User: A glycine interrupts a helix at this site, leaving a spot with no side chain. How does a nanobody fit around it?

The target, a nuclear transport factor 2 family protein from Pseudomonadota: MSTARELLVEFFDCLRNLNTSVDRCVELFADDGVFEFPYLPTVGLDGRFQGKAEIRGVLELIRSNFVSFTLSKIDIHELKDGSGLFTEYHSECFVGGTERVYAQDYVSRLVVENGKIKLLREYLNVILTARALLPNGLADVPESALAMKG

The starting nanobody, numbered sequentially: QVQLQESGGGLVQAGGSLRVSCAASGRTFRLFSIAWFRQAPGKEREFLAAMNWAGVTEYGDSVRGRFTISRDYAKNSVDLQLDGLRPEDTAVYYCAASYRIIGLSRPEDYDYWGQGTQVTVSS

Predicted complex (target, then binder):
Amino acid sequence: MSTARELLVEFFDCLRNLNTSVDRCVELFADDGVFEFPYLPTVGLDGRFQGKAEIRGVLELIRSNFVSFTLSKIDIHELKDGSGLFTEYHSECFVGGTERVYAQDYVSRLVVENGKIKLLREYLNVILTARALLPNGLADVPESALAMKG
Amino acid sequence: QVQLQESGGGLVQAGGSLRVSCAASGRTFRLFSIAWFRQAPGKEREFLAAMNWAGVTEYGDSVRGRFTISRDYAKNSVDLQLDGLRPEDTAVYYCAASYRIIGLSRPEDYDYWGQGTQVTVSS
């Protein structure tokens, strides 16, 4: 059975090769696995994807919009009981068809169950996300997204 | 893979209104950018409006202020409200889908297309 570290390393390899790896990446997840970004809703983006169909959709979105992923500064903190890990890492890519650079610093939680990713939760800087991915940057953040602070 | 089905076309008098809807199958619909185009006989497809998966809208110049795009996440649909219709708005109206977030005004930006719905505006 794959360990949390092995699953994370495979996930990173998939991100570097998404043109050919979407199926492989989906299969790293449990059937009821969750890929989520808890802070994305604060800038108007969906942040929770449950099950292989939704996870495939977000991987296809990543593949369609981002090119030339580099991952660096990877620091992995495995839990003592083997149930998962936390990791910190830096990613950079280009937004397809533009000269925009999307650079991000992540803190992520990975939970393993029966050799599959049960949860991959990614914490990120939403200002960087909005500036890189929204057509008009922060001006495109919807007022309704700000109500989540409420 | 996504399948798109337009509805809501029909015959309307000049100055009238219609709502056309684009229904999509698939659990990933909320991740698509959805656009409306139209095509009259002998003309190229014309961009009308788009909404990306973050809810950001873009409108073609000829319809700005008259047409309104909206998304209904509960129904998995993207609608185009057509107001102030004119005989020159007569066309087949198509919805299209893409995972792209930016660069959404050209037909080649879209991978999935509906079959179209006819809108006819009489004098």
């Amino acid at each position: 059975m794959s360990t949390a570290r092995e699953l994370l390393v495979e996930f990173f390899d998939c991100l570097r090769n998404l043109n050919t790896s979407v199926d492989r990446c989906v299969e790293l997840f449990a059937d009821d696995g969750v890929f989520e970004f808890p802070y994305l809703p604060t800038v108007g983006l969906d942040g929770r994807f449950q099950g292989k169909a939704e996870i495939r959709g977000v991987l296809e979105l990543i593949r369609s919009n981002f090119v030339s992923f580099t991952l660096s500064k990877i620091d992995i903190h495995e839990l003592k009981d083997g149930s998962g890990l936390f990791t910190e890492y830096h990613s950079e890519c280009f937004v397809g068809g533009t000269e925009r650079v999307y650079a991000q610093d992540y803190v992520s939680r990975l939970v393993v169950e029966n050799g599959k990713i049960k949860l991959l939760r990614e914490y990120l800087n939403v200002i960087l996300t909005a500036r890189a991915l929204l057509p008009n940057g922060l001006a495109d953040v919807p007022e309704s997204a700000l109500a989540m602070k409420g | 893979q996504v399948q798109l089905q337009e509805s809501g076309g029909g015959l309307v008098q000049a100055g009238g209104s219609l709502r056309v809807s684009c229904a999509a199958s698939g659990r990933t619909f909320r991740l698509f950018s959805i656009a409306w185009f139209r095509q009259a006989p002998g003309k190229e497809r014309e961009f009308l409006a788009a909404m990306n998966w973050a809810g950001v809208t873009e409108y073609g110049d000829s319809v700005r202020g008259r047409f309104t795009i909206s998304r209904d996440y509960a129904k998995n649909s993207v609608d185009l409200q057509l107001d102030g219709l004119r005989p020159e708005d007569t066309a087949v109206y198509y919805c299209a889908a893409s995972y792209r977030i930016i660069g959404l005004s050209r037909p080649e930006d879209y991978d999935y297309w509906g079959q179209g719905t006819q809108v006819t505006v009489s004098s």

Model: The target's Gly57 lies near greasy Phe49, Val58 and Leu61 and acidic Asp46 and Glu54. The nanobody's CDR1 covers this area, while CDR2 reaches target Leu45 and CDR3 meets target Asn65. All structures and binding effects here come from prediction, not laboratory measurement.

User: What do the CDR1 mutations T28S and L31M do?

Model: The predicted effect is strongly positive, and this variant becomes the incumbent. Ser28 trades threonine's contact with target Gly57 for a light touch on Ala53 and Glu54. Met31 keeps leucine's partners, target Phe49, Gly57, Val58 and Leu61. Its flexible chain may fit them better, but neither mutation is isolated.

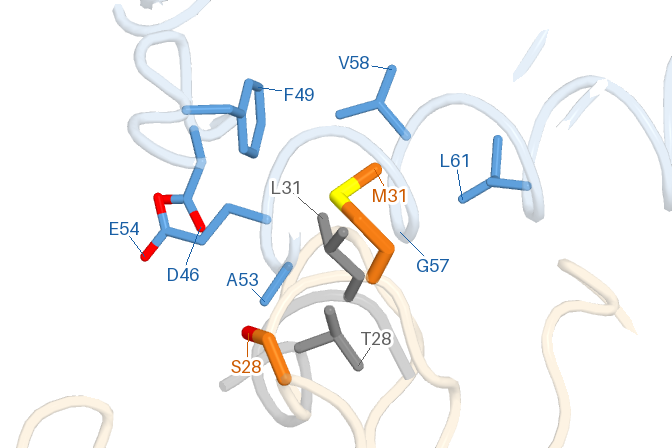
L31M and T28S near target Phe49, Glu54, Gly57 and Leu61, with old side chains gray, new ones orange and target residues blue. These views use one predicted model apiece and draw its polar contacts as dashes; the discussion ignores those that don't recur across predictions.

User: And R30K, also in CDR1?

Model: It is predicted to bind more tightly and is carried forward. Like arginine, lysine forms a salt bridge with target Glu54, hydrogen-bonds to the Arg48 backbone and rests on Phe49. It loses the Asp46 salt bridge in this model, so its own contacts don't explain the gain.

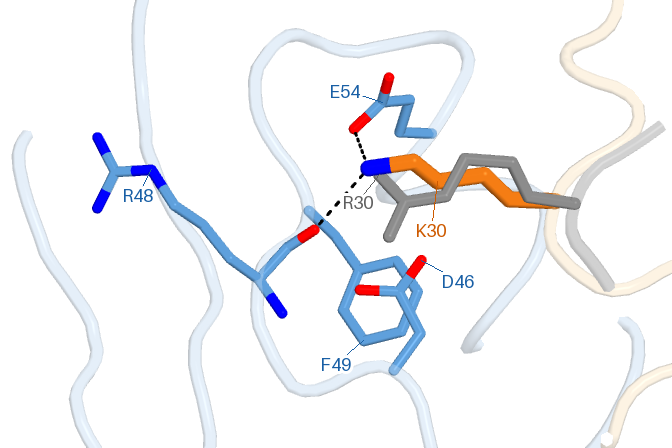
R30K with target Asp46, Arg48, Phe49 and Glu54.

User: How about R27P in CDR1 with Y99W in CDR3?

Model: The pair is computed to be unfavorable, so the incumbent stays. Pro27 removes a like charge beside target Arg56, and Trp99 adds target Ser64 to tyrosine's contacts. However, binder Lys30 loses its hold on the target's Arg48 backbone and Phe49, which may outweigh both.

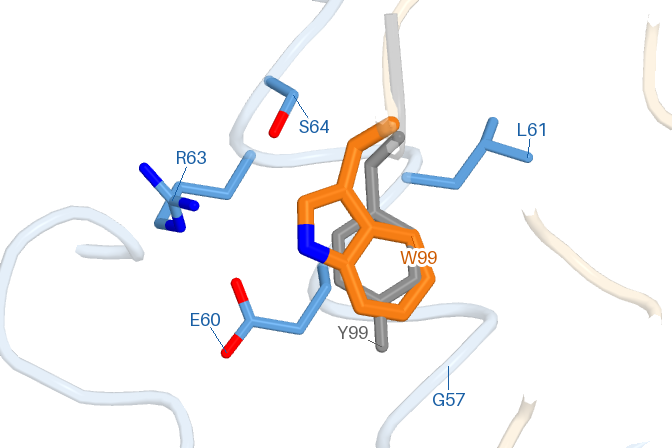
Y99W with target Gly57, Glu60, Leu61 and Ser64.

User: What about G26W in CDR1?

Model: It is predicted to be severely damaging. Glycine grazes target Ala53, whereas tryptophan finds no lasting partner, and binder Arg27 leaves target Arg56. The loop may need glycine's small size or backbone freedom.

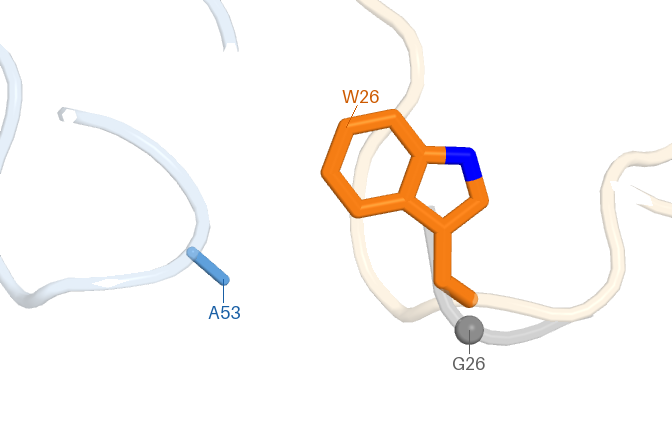
G26W near target Ala53, with the old binder superimposed on the new pose.

User: And K30R together with R100F in CDR3?

Model: The predicted effect is strongly negative. Arg30 regains the salt bridge to target Asp46, and Phe100 lies against target Ser64 where arginine skimmed Asn65. Added contacts don't explain the drop, though it agrees with the earlier preference for Lys30.

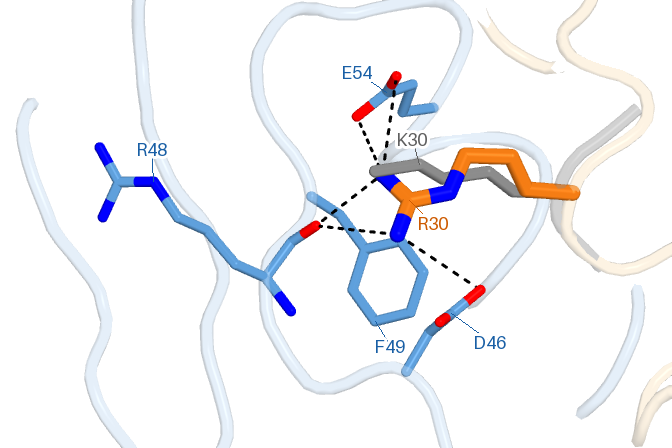
K30R with target Asp46, Arg48, Phe49 and Glu54.

User: What does N52S do in CDR2?

Model: This mutation is predicted to be beneficial and joins the incumbent. Asparagine only brushes target Pro135, and serine has no stable target contact. Any benefit is presumably indirect, perhaps through the loop holding binder Trp53.

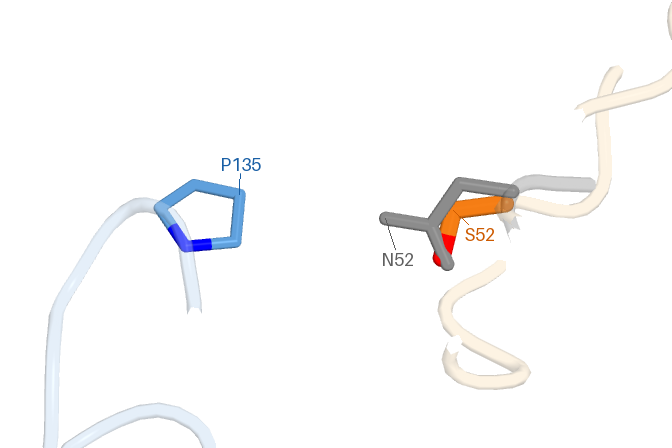
N52S near target Pro135.

User: What happens with K30F?

Model: It is predicted to be highly deleterious, and the variant cannot be placed reliably on the target. In the current incumbent, Lys30 pairs with both target Asp46 and Glu54. Phenylalanine offers neither a charge for these acids nor a side-chain donor for the Arg48 backbone, a likely cause.

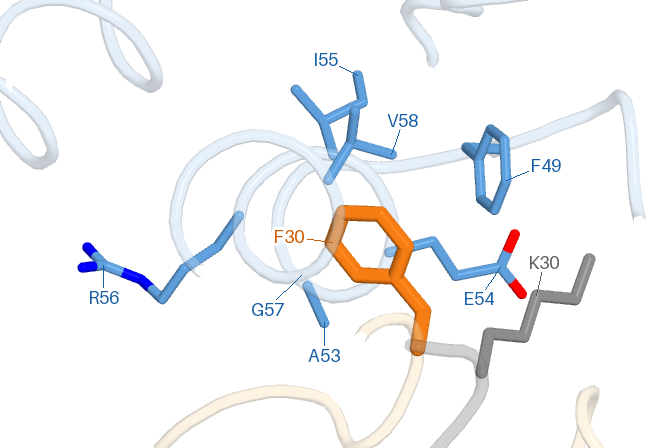
K30F near target Phe49, Glu54 and Gly57, with the variant superimposed on the earlier design's pose.

User: And S28T with I101L in CDR3?

Model: Together they are computed to be very unfavorable. Thr28 keeps target Glu54 but loses Ala53. Leu101 retains isoleucine's backbone hydrogen bond to target Asn65 and adds Leu61 and Leu133. Threonine's extra methyl may unsettle CDR1, but either mutation could be responsible.

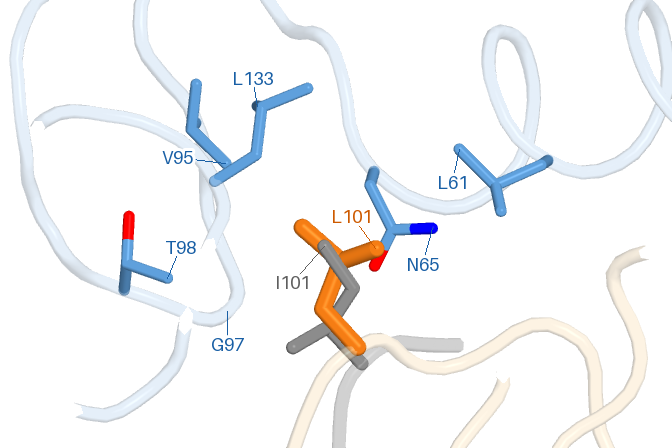
I101L with target Leu61, Asn65 and Leu133.

User: How does Y99F fare?

Model: It is predicted to bind much more weakly. The ring still covers target Gly57 and Glu60, now touching Leu61 too, and the backbone still bonds to Asn65. The missing hydroxyl seems to matter, although the contacts don't show why.

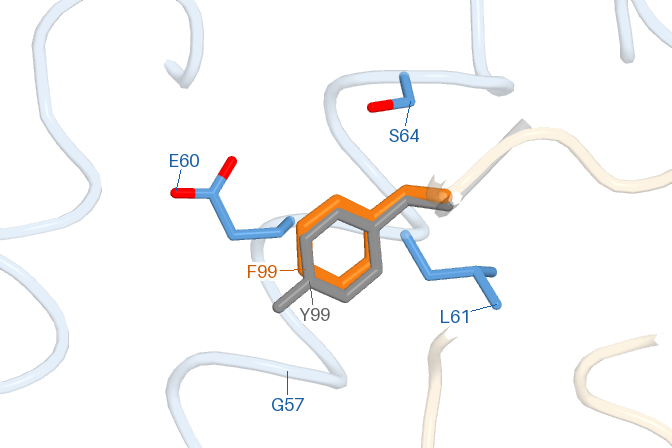
Y99F with target Gly57, Glu60, Leu61 and Ser64.

User: What about K30H with M31T?

Model: The combination is predicted to be very damaging. His30 keeps only target Phe49, losing the salt bridges and backbone bond. Thr31 retains methionine's partners and hydrogen-bonds to the target's Gly57 backbone. A short, mostly uncharged histidine plausibly suits the acids poorly, though threonine may share the blame.

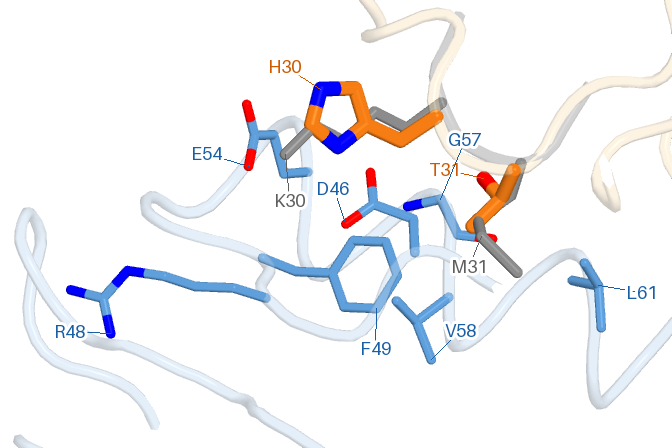
M31T and K30H with target Asp46, Phe49, Glu54, Gly57 and Leu61.

User: And S98T with I101L, both in CDR3?

Model: They are predicted to be neutral, and the incumbent is kept. Neither serine nor threonine at 98 holds the target, while Leu101 preserves the bond to target Asn65 and adds Leu61. Leucine thus looks tolerable, pointing to S28T as the likelier problem earlier.

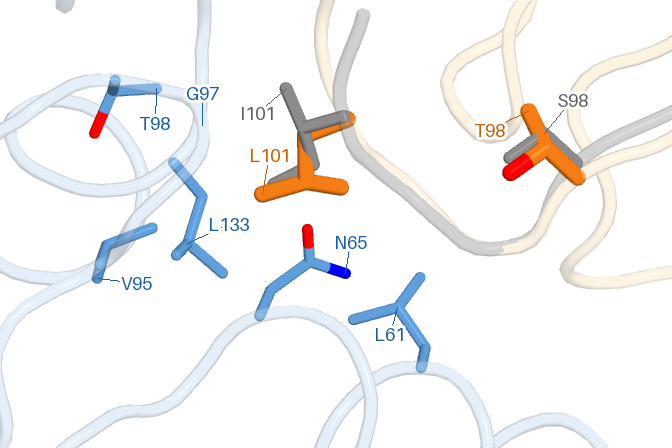
I101L and S98T with target Leu61, Asn65 and Leu133.

User: What does W53Y do in CDR2?

Model: Its predicted effect is negative. Tryptophan spans target Leu45, Leu61 and Leu133. Tyrosine keeps the first two but exchanges packing on Leu133 for a hydrogen bond to its backbone. These leucines probably prefer the broader nonpolar ring.

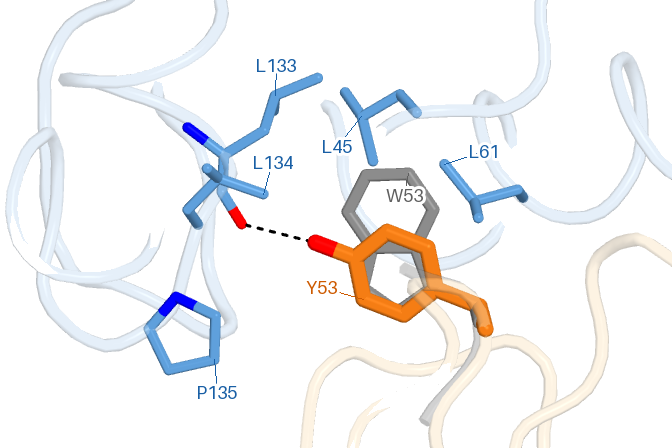
W53Y with target Leu45, Leu61 and Leu133.

User: How about Y99N?

Model: This variant is predicted to bind far more weakly. Asparagine keeps the backbone bond to target Asn65 and hydrogen-bonds to Ser64, but uncovers Gly57 and Glu60. Polar contacts, including a new salt bridge from binder Arg27 to target Glu60, apparently cannot replace tyrosine lying against the helix.

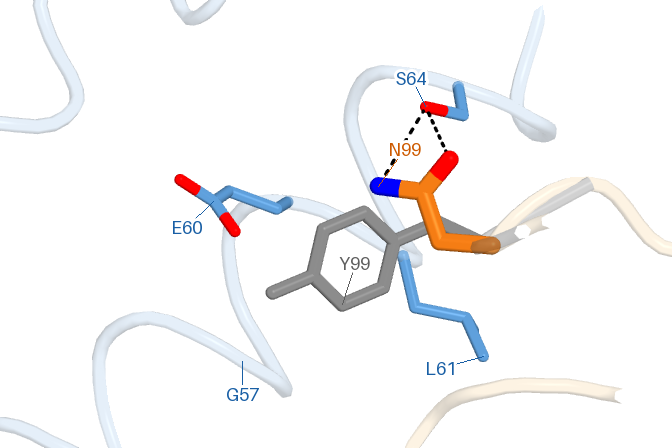
Y99N with target Gly57, Glu60, Leu61 and Ser64.

User: And M31I?

Model: It is computed to be strongly unfavorable. Isoleucine touches target Phe49, Gly57 and Leu61 but misses Val58, and binder Ser28 slips off target Ala53. Both side chains are greasy, so methionine's reach and unbranched shape probably make the difference.

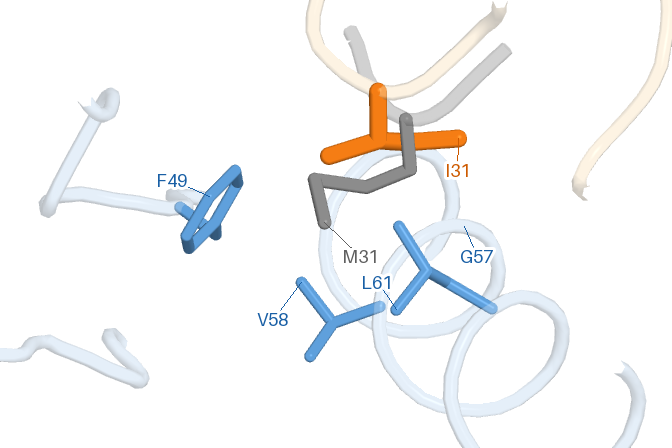
M31I with target Phe49, Gly57, Val58 and Leu61.

User: What about S28A with I101V?

Model: The predicted effect is heavily negative, with no trustworthy pose. Alanine removes the hydroxyl from a residue beside target Ala53 and Glu54, and valine shortens the side chain against target Asn65. Their effects cannot be separated.

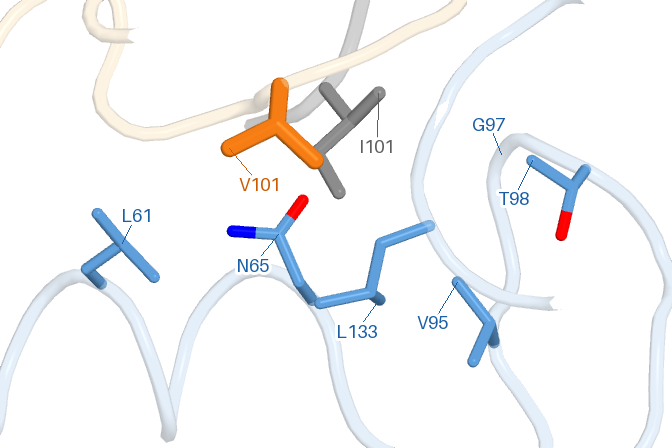
I101V with target Leu61, Asn65 and Leu133.

User: And S28N with Y99F?

Model: These are predicted to be severely deleterious, leaving the binding position uncertain. Y99F is already costly alone, so whether the larger Asn28 fits beside target Ala53 and Glu54 remains open.

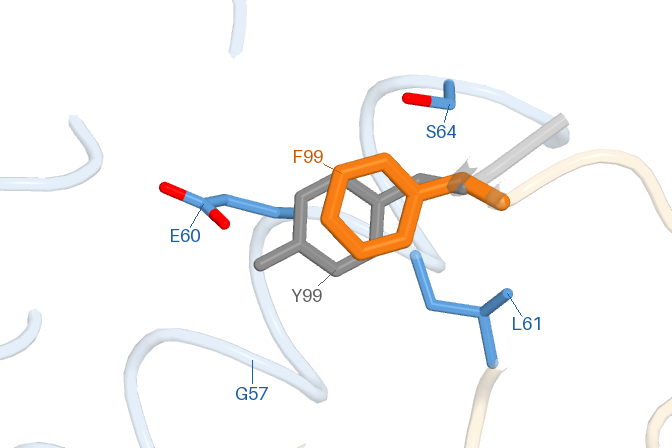
Y99F with target Gly57, Glu60, Leu61 and Ser64.

User: How do K30R and W53F fare together?

Model: Much weaker binding is predicted. Arg30 keeps the salt bridges to target Asp46 and Glu54 but no longer packs against the latter, while Phe53 loses target Leu133. Both echo earlier preferences for lysine and tryptophan, though their shares are unknown.

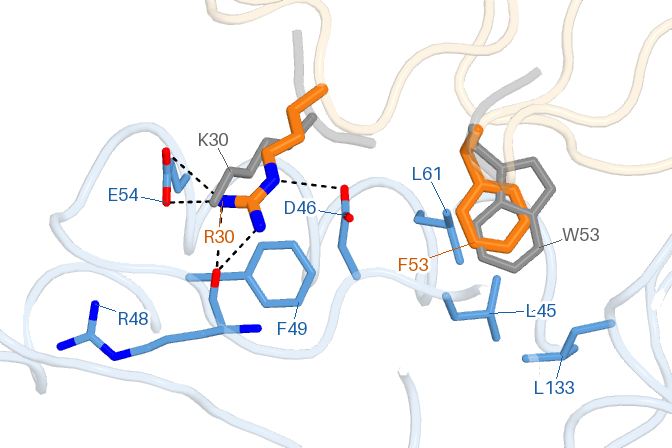
K30R and W53F with target Leu45, Asp46, Glu54, Leu61 and Leu133.

User: And K30S with I101L?

Model: The pair is predicted to be highly damaging, and no dependable pose emerges. Serine is too short and uncharged to replace lysine between target Asp46 and Glu54. Since Leu101 appears tolerated elsewhere, K30S is the likelier cause.

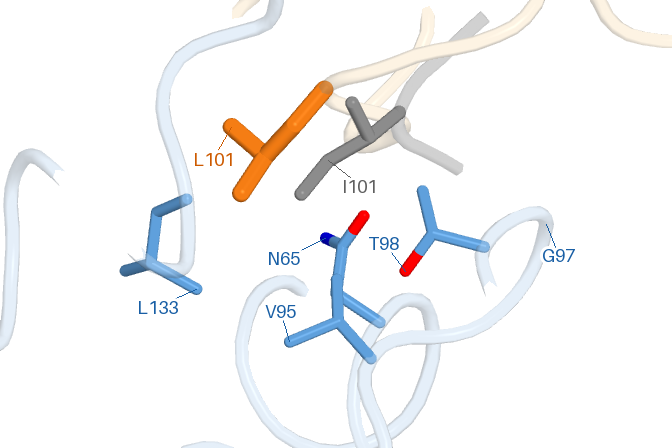
I101L with target Asn65, Val95 and Leu133.

User: Which design is best overall?

Model: The one carrying T28S, R30K, L31M and N52S. It is predicted to bind much more tightly than the start, with a confidently modelled interface.

Its sequence: QVQLQESGGGLVQAGGSLRVSCAASGRSFKMFSIAWFRQAPGKEREFLAAMSWAGVTEYGDSVRGRFTISRDYAKNSVDLQLDGLRPEDTAVYYCAASYRIIGLSRPEDYDYWGQGTQVTVSS

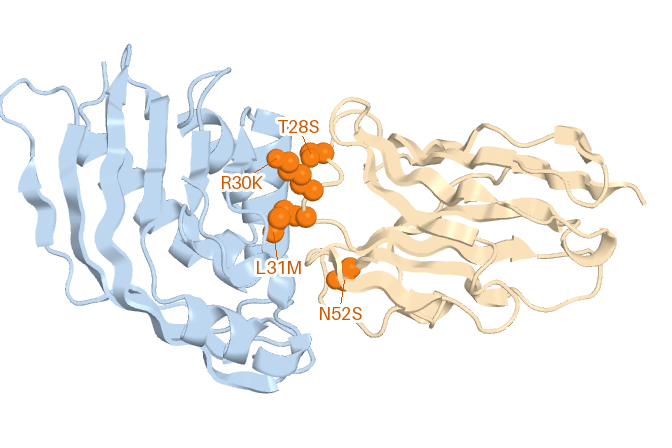
The final complex, with the target pale blue, the binder pale orange and side chains that differ from the start as orange spheres.

User: What does this target want from a binder?

Model: In CDR1, the predictions favor lysine at 30 for target Asp46, Glu54 and the Arg48 backbone, and flexible methionine at 31 against target Phe49, Gly57, Val58 and Leu61. Serine at 28 also looks preferred, though it is never changed alone.

In CDR2, they favor serine at 52 and a broad tryptophan at 53 across the target's leucines. In CDR3, they favor tyrosine at 99 over target Gly57 and Glu60, with isoleucine or probably leucine at 101, both positions bonding to target Asn65 through their backbones.

They argue against bulk at binder position 26, losing the charge at 30 or using arginine there, branching near the backbone at 31, smaller rings at 53, and replacing Tyr99, even with phenylalanine.